Mutating a nanobody against an orotate phosphoribosyltransferase

The target, orotate phosphoribosyltransferase from Thermodesulfobium: MSENNEVLVFLKKHNAIVYGHFLYTSGKHGEVYINKDAIYIKPKVVSELCLKMSMMVKDIDFEVVCAPTIGGVILSQWIAYHSSNLKNTEILSVFSEEVNGRRVLKRGYDKVVENKKILVVDDILTTGSSIKKVINAVRDCKGIVQGSVCLVNRGQVKAKDIDSPFLTSLLSIDFKSYEPEECPLCKRNIPINTDLGKGKKLQNL

The starting binder, a nanobody: QVQLQESGGGLVQPGGSLRLSCAASGSENPPPAFGWYRQPPGKQREWVATILLLGLIIYADSVKGRFAISRDNAKNTVYLQMNDLKPEDTAVYYCNALDFDGNSWGQGTQVTVSS

Backbone model:
């Protein structure tokens, strides 16, 4: 079983990957929804996913893990914890906050990353815009970005798209998305899921 | 402290199969990760595969599709099924357990692939 397929089976088992007809934030339709909240409420599941991510980056030299709020904070803590054990040294965990469309390191975290080797982490990559802002925030604080890791890359994002020396993901998958007028699920009269995604707005229409 | 004992090594012809086992003792809880490493003659120890507590797996590229790692948490045991063995798979195979207190290693078991 390939590593990509094995992670997909694991995520489905824990209800993090759901198949159906979904309305995305972009306004497009698709067949797959990533329900990351189903994972984040389960520490043992998150811990295992983060141990695998830590093993995938074990050969990257870093001292601090940095992630965006909110879900990334959970990932950053577990990856720093597991990487500390794998490398037999203390790895620290910080996060960036969004202020006026930018990512910034508050709470003294700018000093934690200054002149340090940084691993940048995010949960789901679509365009790479969010993780790129984290990378920029780290570099603005004189942190040295050594690489990046994410849970799911659904946008075919490459390391160069985010100015990262390295990028890996637990799951790399190209979920097809469609404009509403081109959606094959609409043509088959399959209703949009109203429990997940932006389809909740349709429940009272 | 976890103690590890490997078994199942031996001599096998190219294209053959072996199944390695490693039993862990000295802890009531299964470790977060079990792994297999190998040391070919005259070379450094190299990573082969790792399996996590809930079943996520990572393989080295050189063994993907030929080796299968598994674990039985009730028996606190990790396995390595090695198929389509090649002479370059000849090595001492070491079991590893990663726990919160660090790494534990077995004594190793010899695998020799030769006609």

The site was a largely helical surface. The binder's CDR2 loop laid Leu52, Leu54 and Leu56 against a patch that included target Val7, Phe10, Val45 and Leu51, while its backbone hydrogen-bonded to target Glu3, Glu6, Glu48 and Lys52. Binder Thr50 and Ile58 touched target Met55, and CDR3 reached target Tyr81 and Leu86. Residues are numbered sequentially along each chain, not by an antibody scheme.

All structures and binding effects described here came from calculation, not experiment. Each mutant was made from the running best, initially the starting binder, and compared with it.

Mutant 1. L54N with L56R was predicted to bind much more weakly, and no reliable pose emerged. Binder Leu54 had rested on target Phe10, Val45 and Glu48, and Leu56 on target Val7, Phe10, Glu48, Leu49 and Lys52. An amide and a positive charge probably suited this partly greasy surface poorly, though their effects could not be separated here.

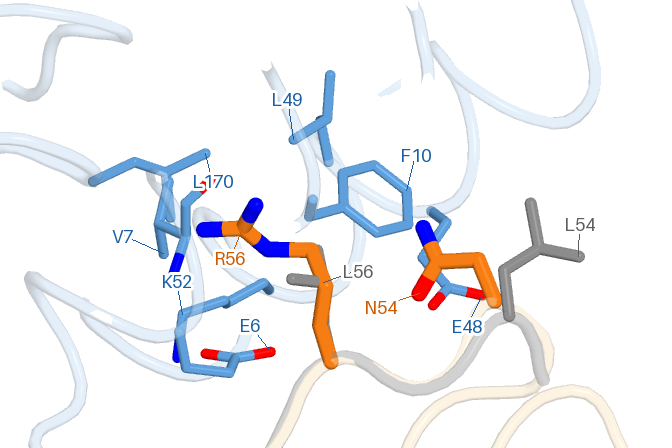
L54N and L56R overlaid on the earlier pose, with old side chains gray, new ones orange and target residues blue, including Val7, Phe10, Glu48 and Lys52. Dashes in these pictures mark polar contacts in a single prediction; some don't hold up in repeat predictions, and the text doesn't count them.

Mutant 2. G55T ranked far lower. The backbone of binder Gly55 had hydrogen-bonded to target Glu48, whereas the mutant could not be placed with confidence. Glycine allows backbone angles that a branched residue resists, so threonine may have distorted the loop around that carboxylate.

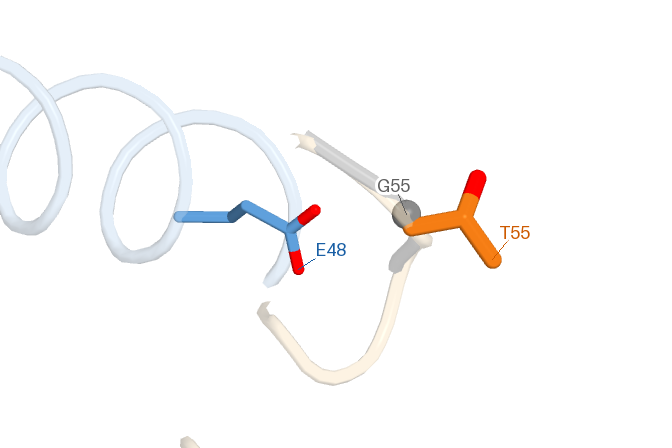
G55T beside target Glu48.

Mutant 3. L56Y with I57N was strongly disfavored by the calculation, leaving the binding mode uncertain. Binder Leu56 had sat among target Val7, Phe10 and Leu49, while the Ile57 backbone bonded to target Glu6 and Lys52. Tyrosine may have been too bulky, or asparagine may have unsettled that backbone.

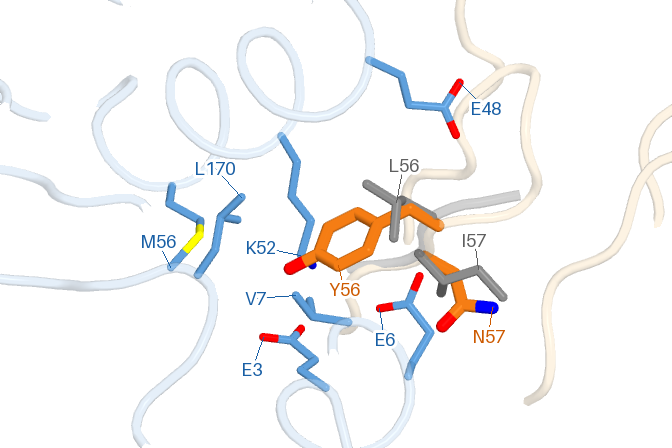
L56Y and I57N overlaid on the earlier pose, near target Glu6, Val7, Glu48 and Lys52.

Mutant 4. L54G with I57T was predicted to be very harmful and gave no dependable complex. Glycine removed the binder side chain that had covered target Phe10 and Val45. Threonine kept the branched shape of binder Ile57, whose bonds came from its backbone, so L54G seemed the likelier cause.

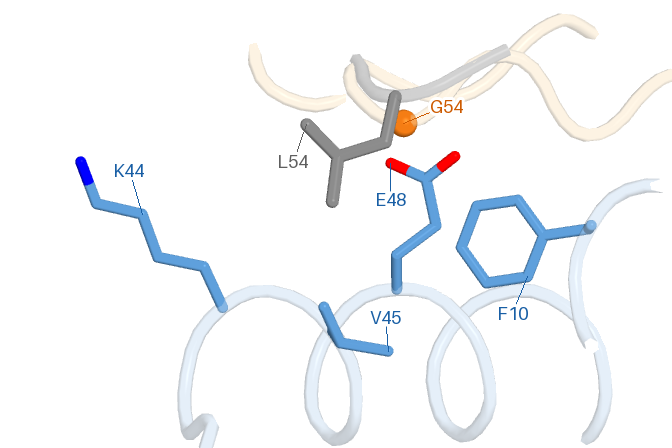
L54G overlaid on the earlier pose, with target Phe10, Lys44, Val45 and Glu48.

Mutant 5. L52V with F100L ranked far below the running best, with no trustworthy placement. Binder Leu52 had lain against target Glu48, Leu51 and Lys52, and binder Phe100 against target Tyr81. Both replacements were hydrophobic but smaller, suggesting that reach or shape mattered at one position at least.

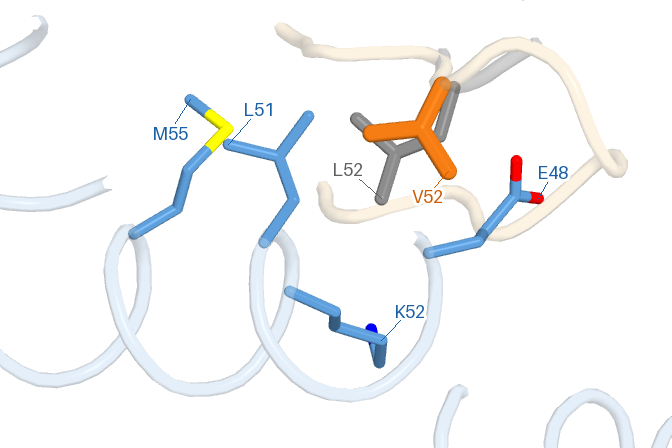
L52V overlaid on the earlier pose, with target Glu48, Leu51, Lys52 and Met55.

Mutant 6. I58T with Y59K was predicted to be harmless, ranking about level, and was not carried forward. Binder Thr58 exchanged packing on target Lys52 and Met55 for a hydrogen bond to Lys52 and contact with Glu3. The backbone bonds from binder positions 57 and 59 disappeared, while binder Leu52 gained contact with target Met55, and binder Leu54 with target Lys44. Gains and losses apparently balanced.

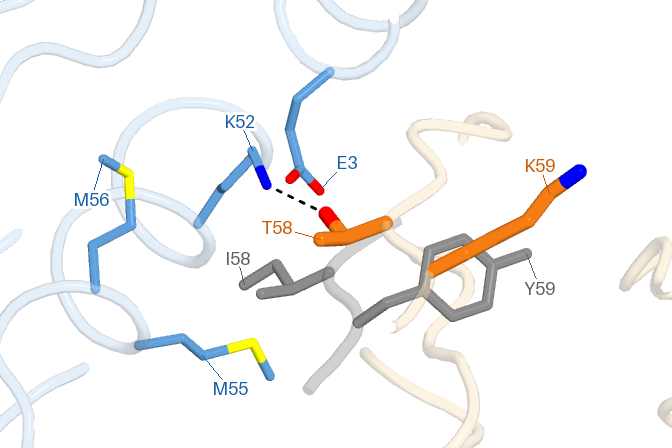
I58T and Y59K with target Glu3, Lys52, Met55 and Met56.

Mutant 7. L54D was predicted to bind much more weakly, and a well-defined pose was lost. Aspartate put a negative charge where binder Leu54 had met target Phe10, Val45 and Glu48. It probably sacrificed hydrophobic packing and was also repelled by the glutamate.

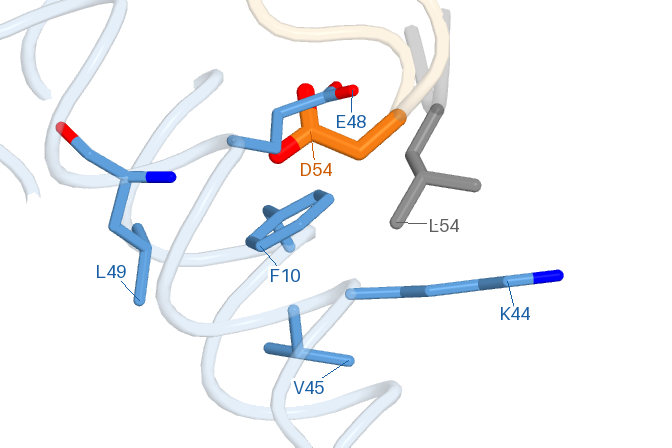
L54D overlaid on the earlier pose, near target Phe10, Val45 and Glu48.

Mutant 8. L98Y ranked higher and became the running best. In the binder's CDR3, Leu98 had touched only target Leu86. Tyrosine kept that contact, extended to target Leu51 and Asn85, and hydrogen-bonded to target His82 and Asn85. A broad ring tipped with a hydroxyl seemed well matched to this mixture of greasy and polar neighbors.

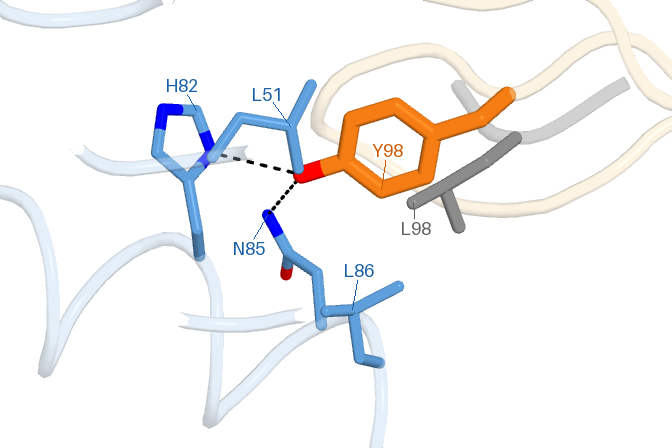
L98Y with target Leu51, His82, Asn85 and Leu86.

Mutant 9. The calculation strongly disfavored Y98T and found no convincing pose. Threonine was presumably too short to span target Leu51, His82, Asn85 and Leu86 as binder Tyr98 had. Because leucine had supported a pose without those hydrogen bonds, lost bulk or branching near the backbone probably mattered too.

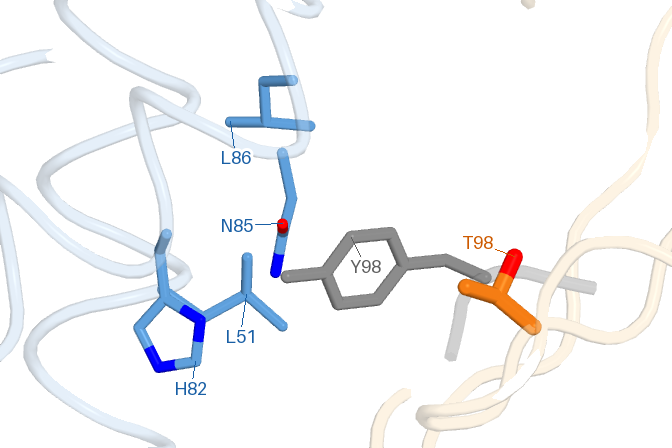
Y98T with target Leu51, His82, Asn85 and Leu86.

Mutant 10. T50V with I57T was predicted to bind more tightly, and both mutations joined Tyr98 in the running best. Binder Val50 still touched target Met55, now with a wholly nonpolar side chain. Binder Thr57 kept the backbone bonds to target Glu6 and Lys52 and added a side-chain hydrogen bond to Glu6. Either mutation, or both, could have supplied the gain.

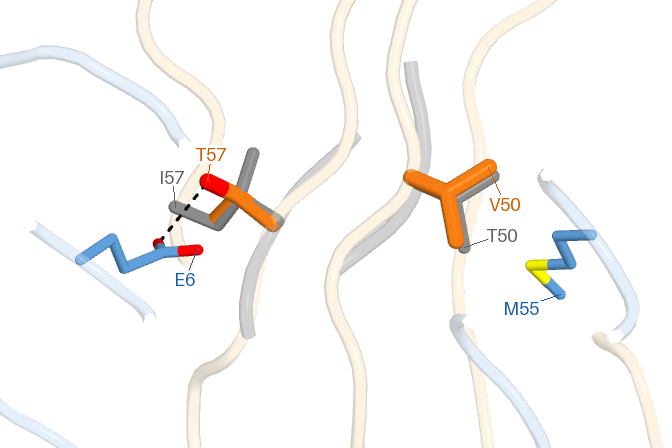
T50V and I57T with target Glu6 and Met55.

Mutant 11. Y59H with Y98L ranked lower. Binder position 59 only grazed target Glu3, whether as tyrosine or histidine. Binder Leu98 made no lasting contact, giving up tyrosine's packing on target Leu51, Asn85 and Leu86 and its hydrogen bonding. That reversal was the likelier cause, in agreement with mutant 8.

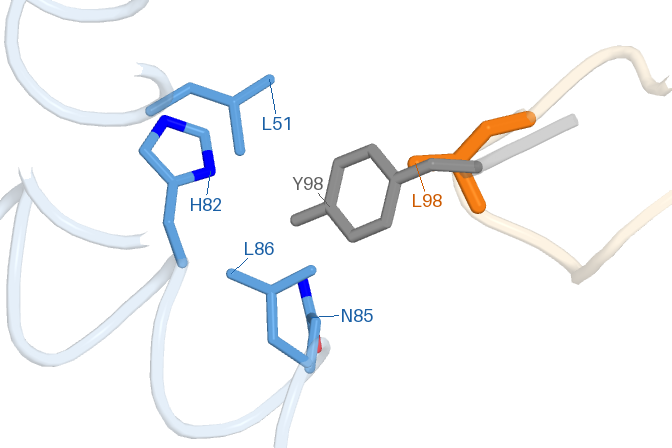
Y98L with target Leu51, His82, Asn85 and Leu86.

Mutant 12. V50M with F100L was strongly favored by the calculation, and both were carried forward. Binder Met50 stayed on target Met55, which binder framework residue Trp47 now also touched. Binder Leu100 kept phenylalanine's contact with target Tyr81 but lost that with His82. The longer, flexible methionine may have improved packing around Met55, although neither mutation was tested alone. Since F100L was tolerated here, L52V became the main suspect in mutant 5.

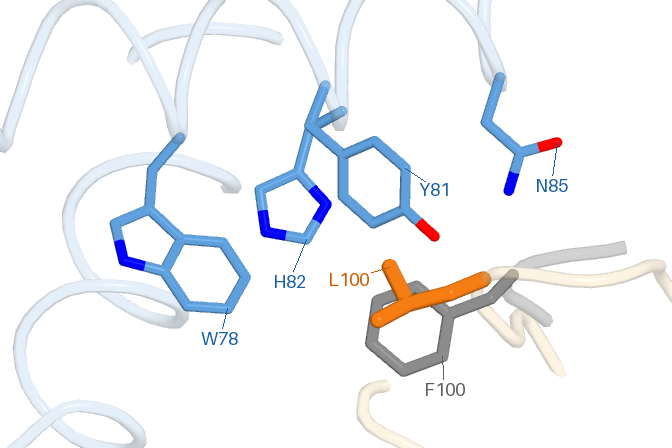
F100L with target Trp78, Tyr81, His82 and Asn85.

Mutant 13. L52R was predicted to be very harmful, and the binder had no clear position on the target. Binder Leu52 had packed against target Glu48, Leu51 and Lys52. Arginine might in principle have paired with the glutamate, but its length and its charge beside the lysine probably outweighed that opportunity.

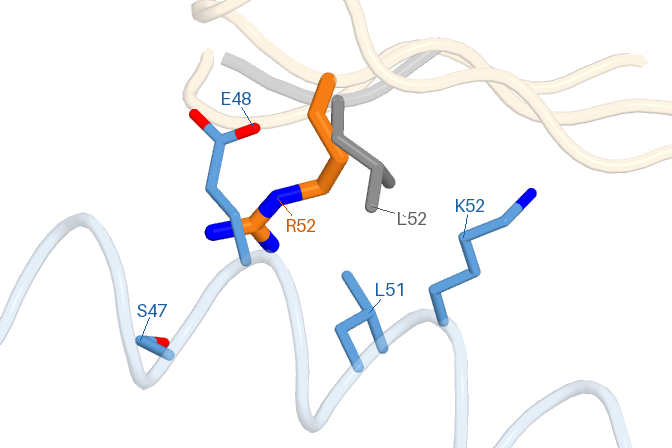
L52R with target Ser47, Glu48, Leu51 and Lys52.

Mutant 14. M50F with L54F was predicted to bind much more weakly. Binder Phe50 still touched target Met55, and binder Phe54 kept leucine's contacts while adding target Lys44. The contacts therefore did not explain the drop, though a rigid ring may have fitted awkwardly at either position.

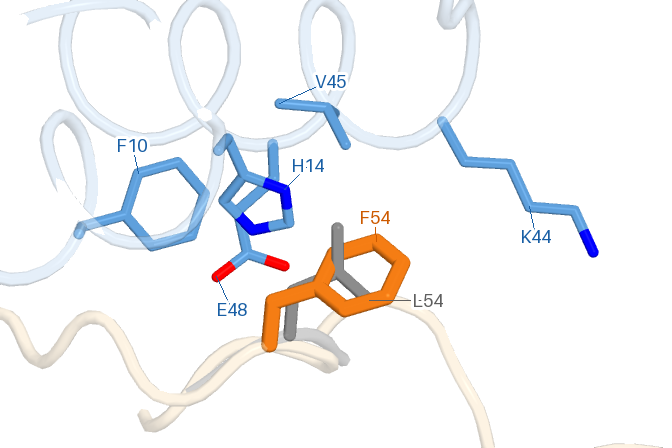
L54F with target Phe10, His14, Lys44, Val45 and Glu48.

Mutant 15. L54D with N103E ranked far lower and yielded no reliable pose. Binder Asn103 had made no stable contact with the target, whereas binder Leu54 had covered target Phe10 and Val45 beside Glu48. Given mutant 7, the aspartate was probably enough to explain the result.

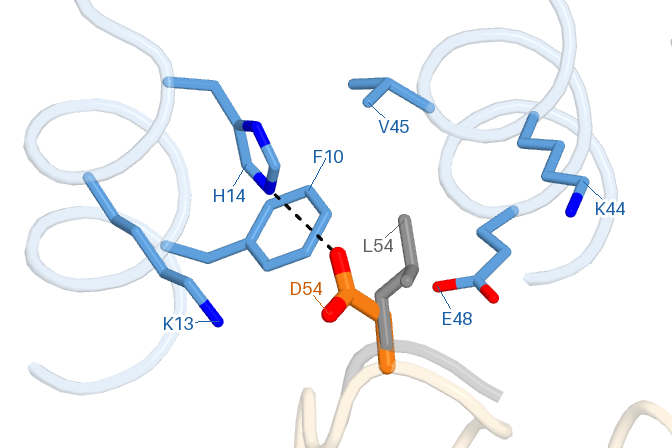
L54D near target Phe10, Lys44, Val45 and Glu48.

Mutant 16. L56N with Y98D was strongly disfavored by the calculation, and the binder moved to a different pose. Its Asn56 now hydrogen-bonded to target Glu31, and its Asp98 formed a salt bridge with target Lys12. These polar contacts apparently did not make up for the packing of binder Leu56 around target Phe10 and of binder Tyr98 around target Leu86.

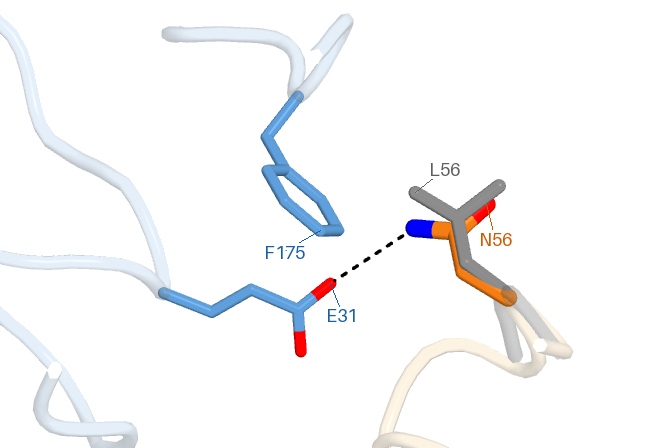
L56N with target Glu31 and Phe175, the earlier binder overlaid on the mutant's pose.

Mutant 17. L54N alone was predicted to bind much more weakly, with no well-supported pose. Asparagine is uncharged and near leucine in size, so repulsion from target Glu48 could not explain every loss at binder position 54. Hydrophobic contact with target Phe10 and Val45 appeared to be needed, and this mutation may have sufficed to cause the drop in mutant 1.

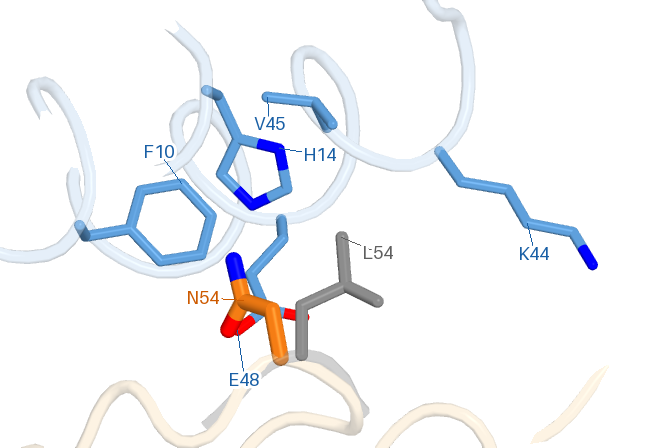
L54N overlaid on the earlier pose, with target Phe10, His14, Lys44, Val45 and Glu48.

The best design overall was mutant 12, which differed from the start by T50M, I57T, L98Y and F100L. It ranked far higher than the start, and its confidently modelled interface included framework contacts: binder Trp47 against target Met55 and Lys58, and a salt bridge from binder Lys64 to target Glu3.

Its sequence: QVQLQESGGGLVQPGGSLRLSCAASGSENPPPAFGWYRQPPGKQREWVAMILLLGLTIYADSVKGRFAISRDNAKNTVYLQMNDLKPEDTAVYYCNAYDLDGNSWGQGTQVTVSS

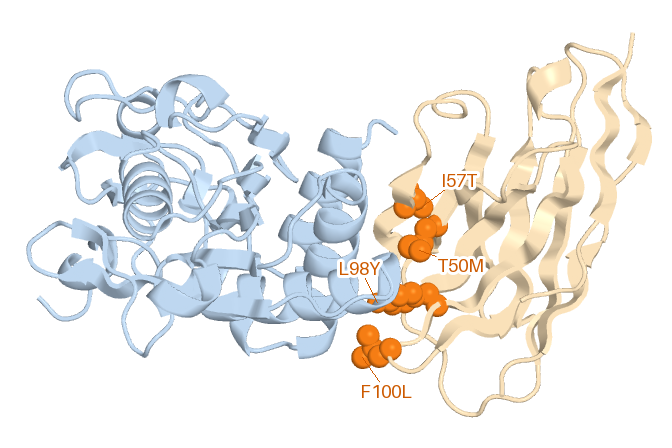
The whole final complex, with the target pale blue, the binder pale orange and side chains that differ from the start as orange spheres.

Against this target, the predictions favored a CDR2 loop that offered the backbone of residues 53 to 56 to target Glu48, with glycine at 55 and leucines at 52, 54 and 56. The evidence was firmest for binder Leu54, while Leu56 was only ever changed alongside another residue. In CDR3 they favored tyrosine at 98, which both packed on target Leu51 and Leu86 and hydrogen-bonded to target His82 and Asn85. Binder Met50 against target Met55, binder Thr57 beside target Glu6 and binder Leu100 on target Tyr81 were also favored, though each only as part of a pair. Binder positions 58 and 59 tolerated polar replacements.

The predictions argued against polar or acidic residues at binder position 54, arginine at 52, threonine at 55 and smaller side chains at 98. Paired mutations also cast doubt on valine at 52 and phenylalanine at 50 or 54, suggesting that a side chain needed a matching shape as well as hydrophobic character.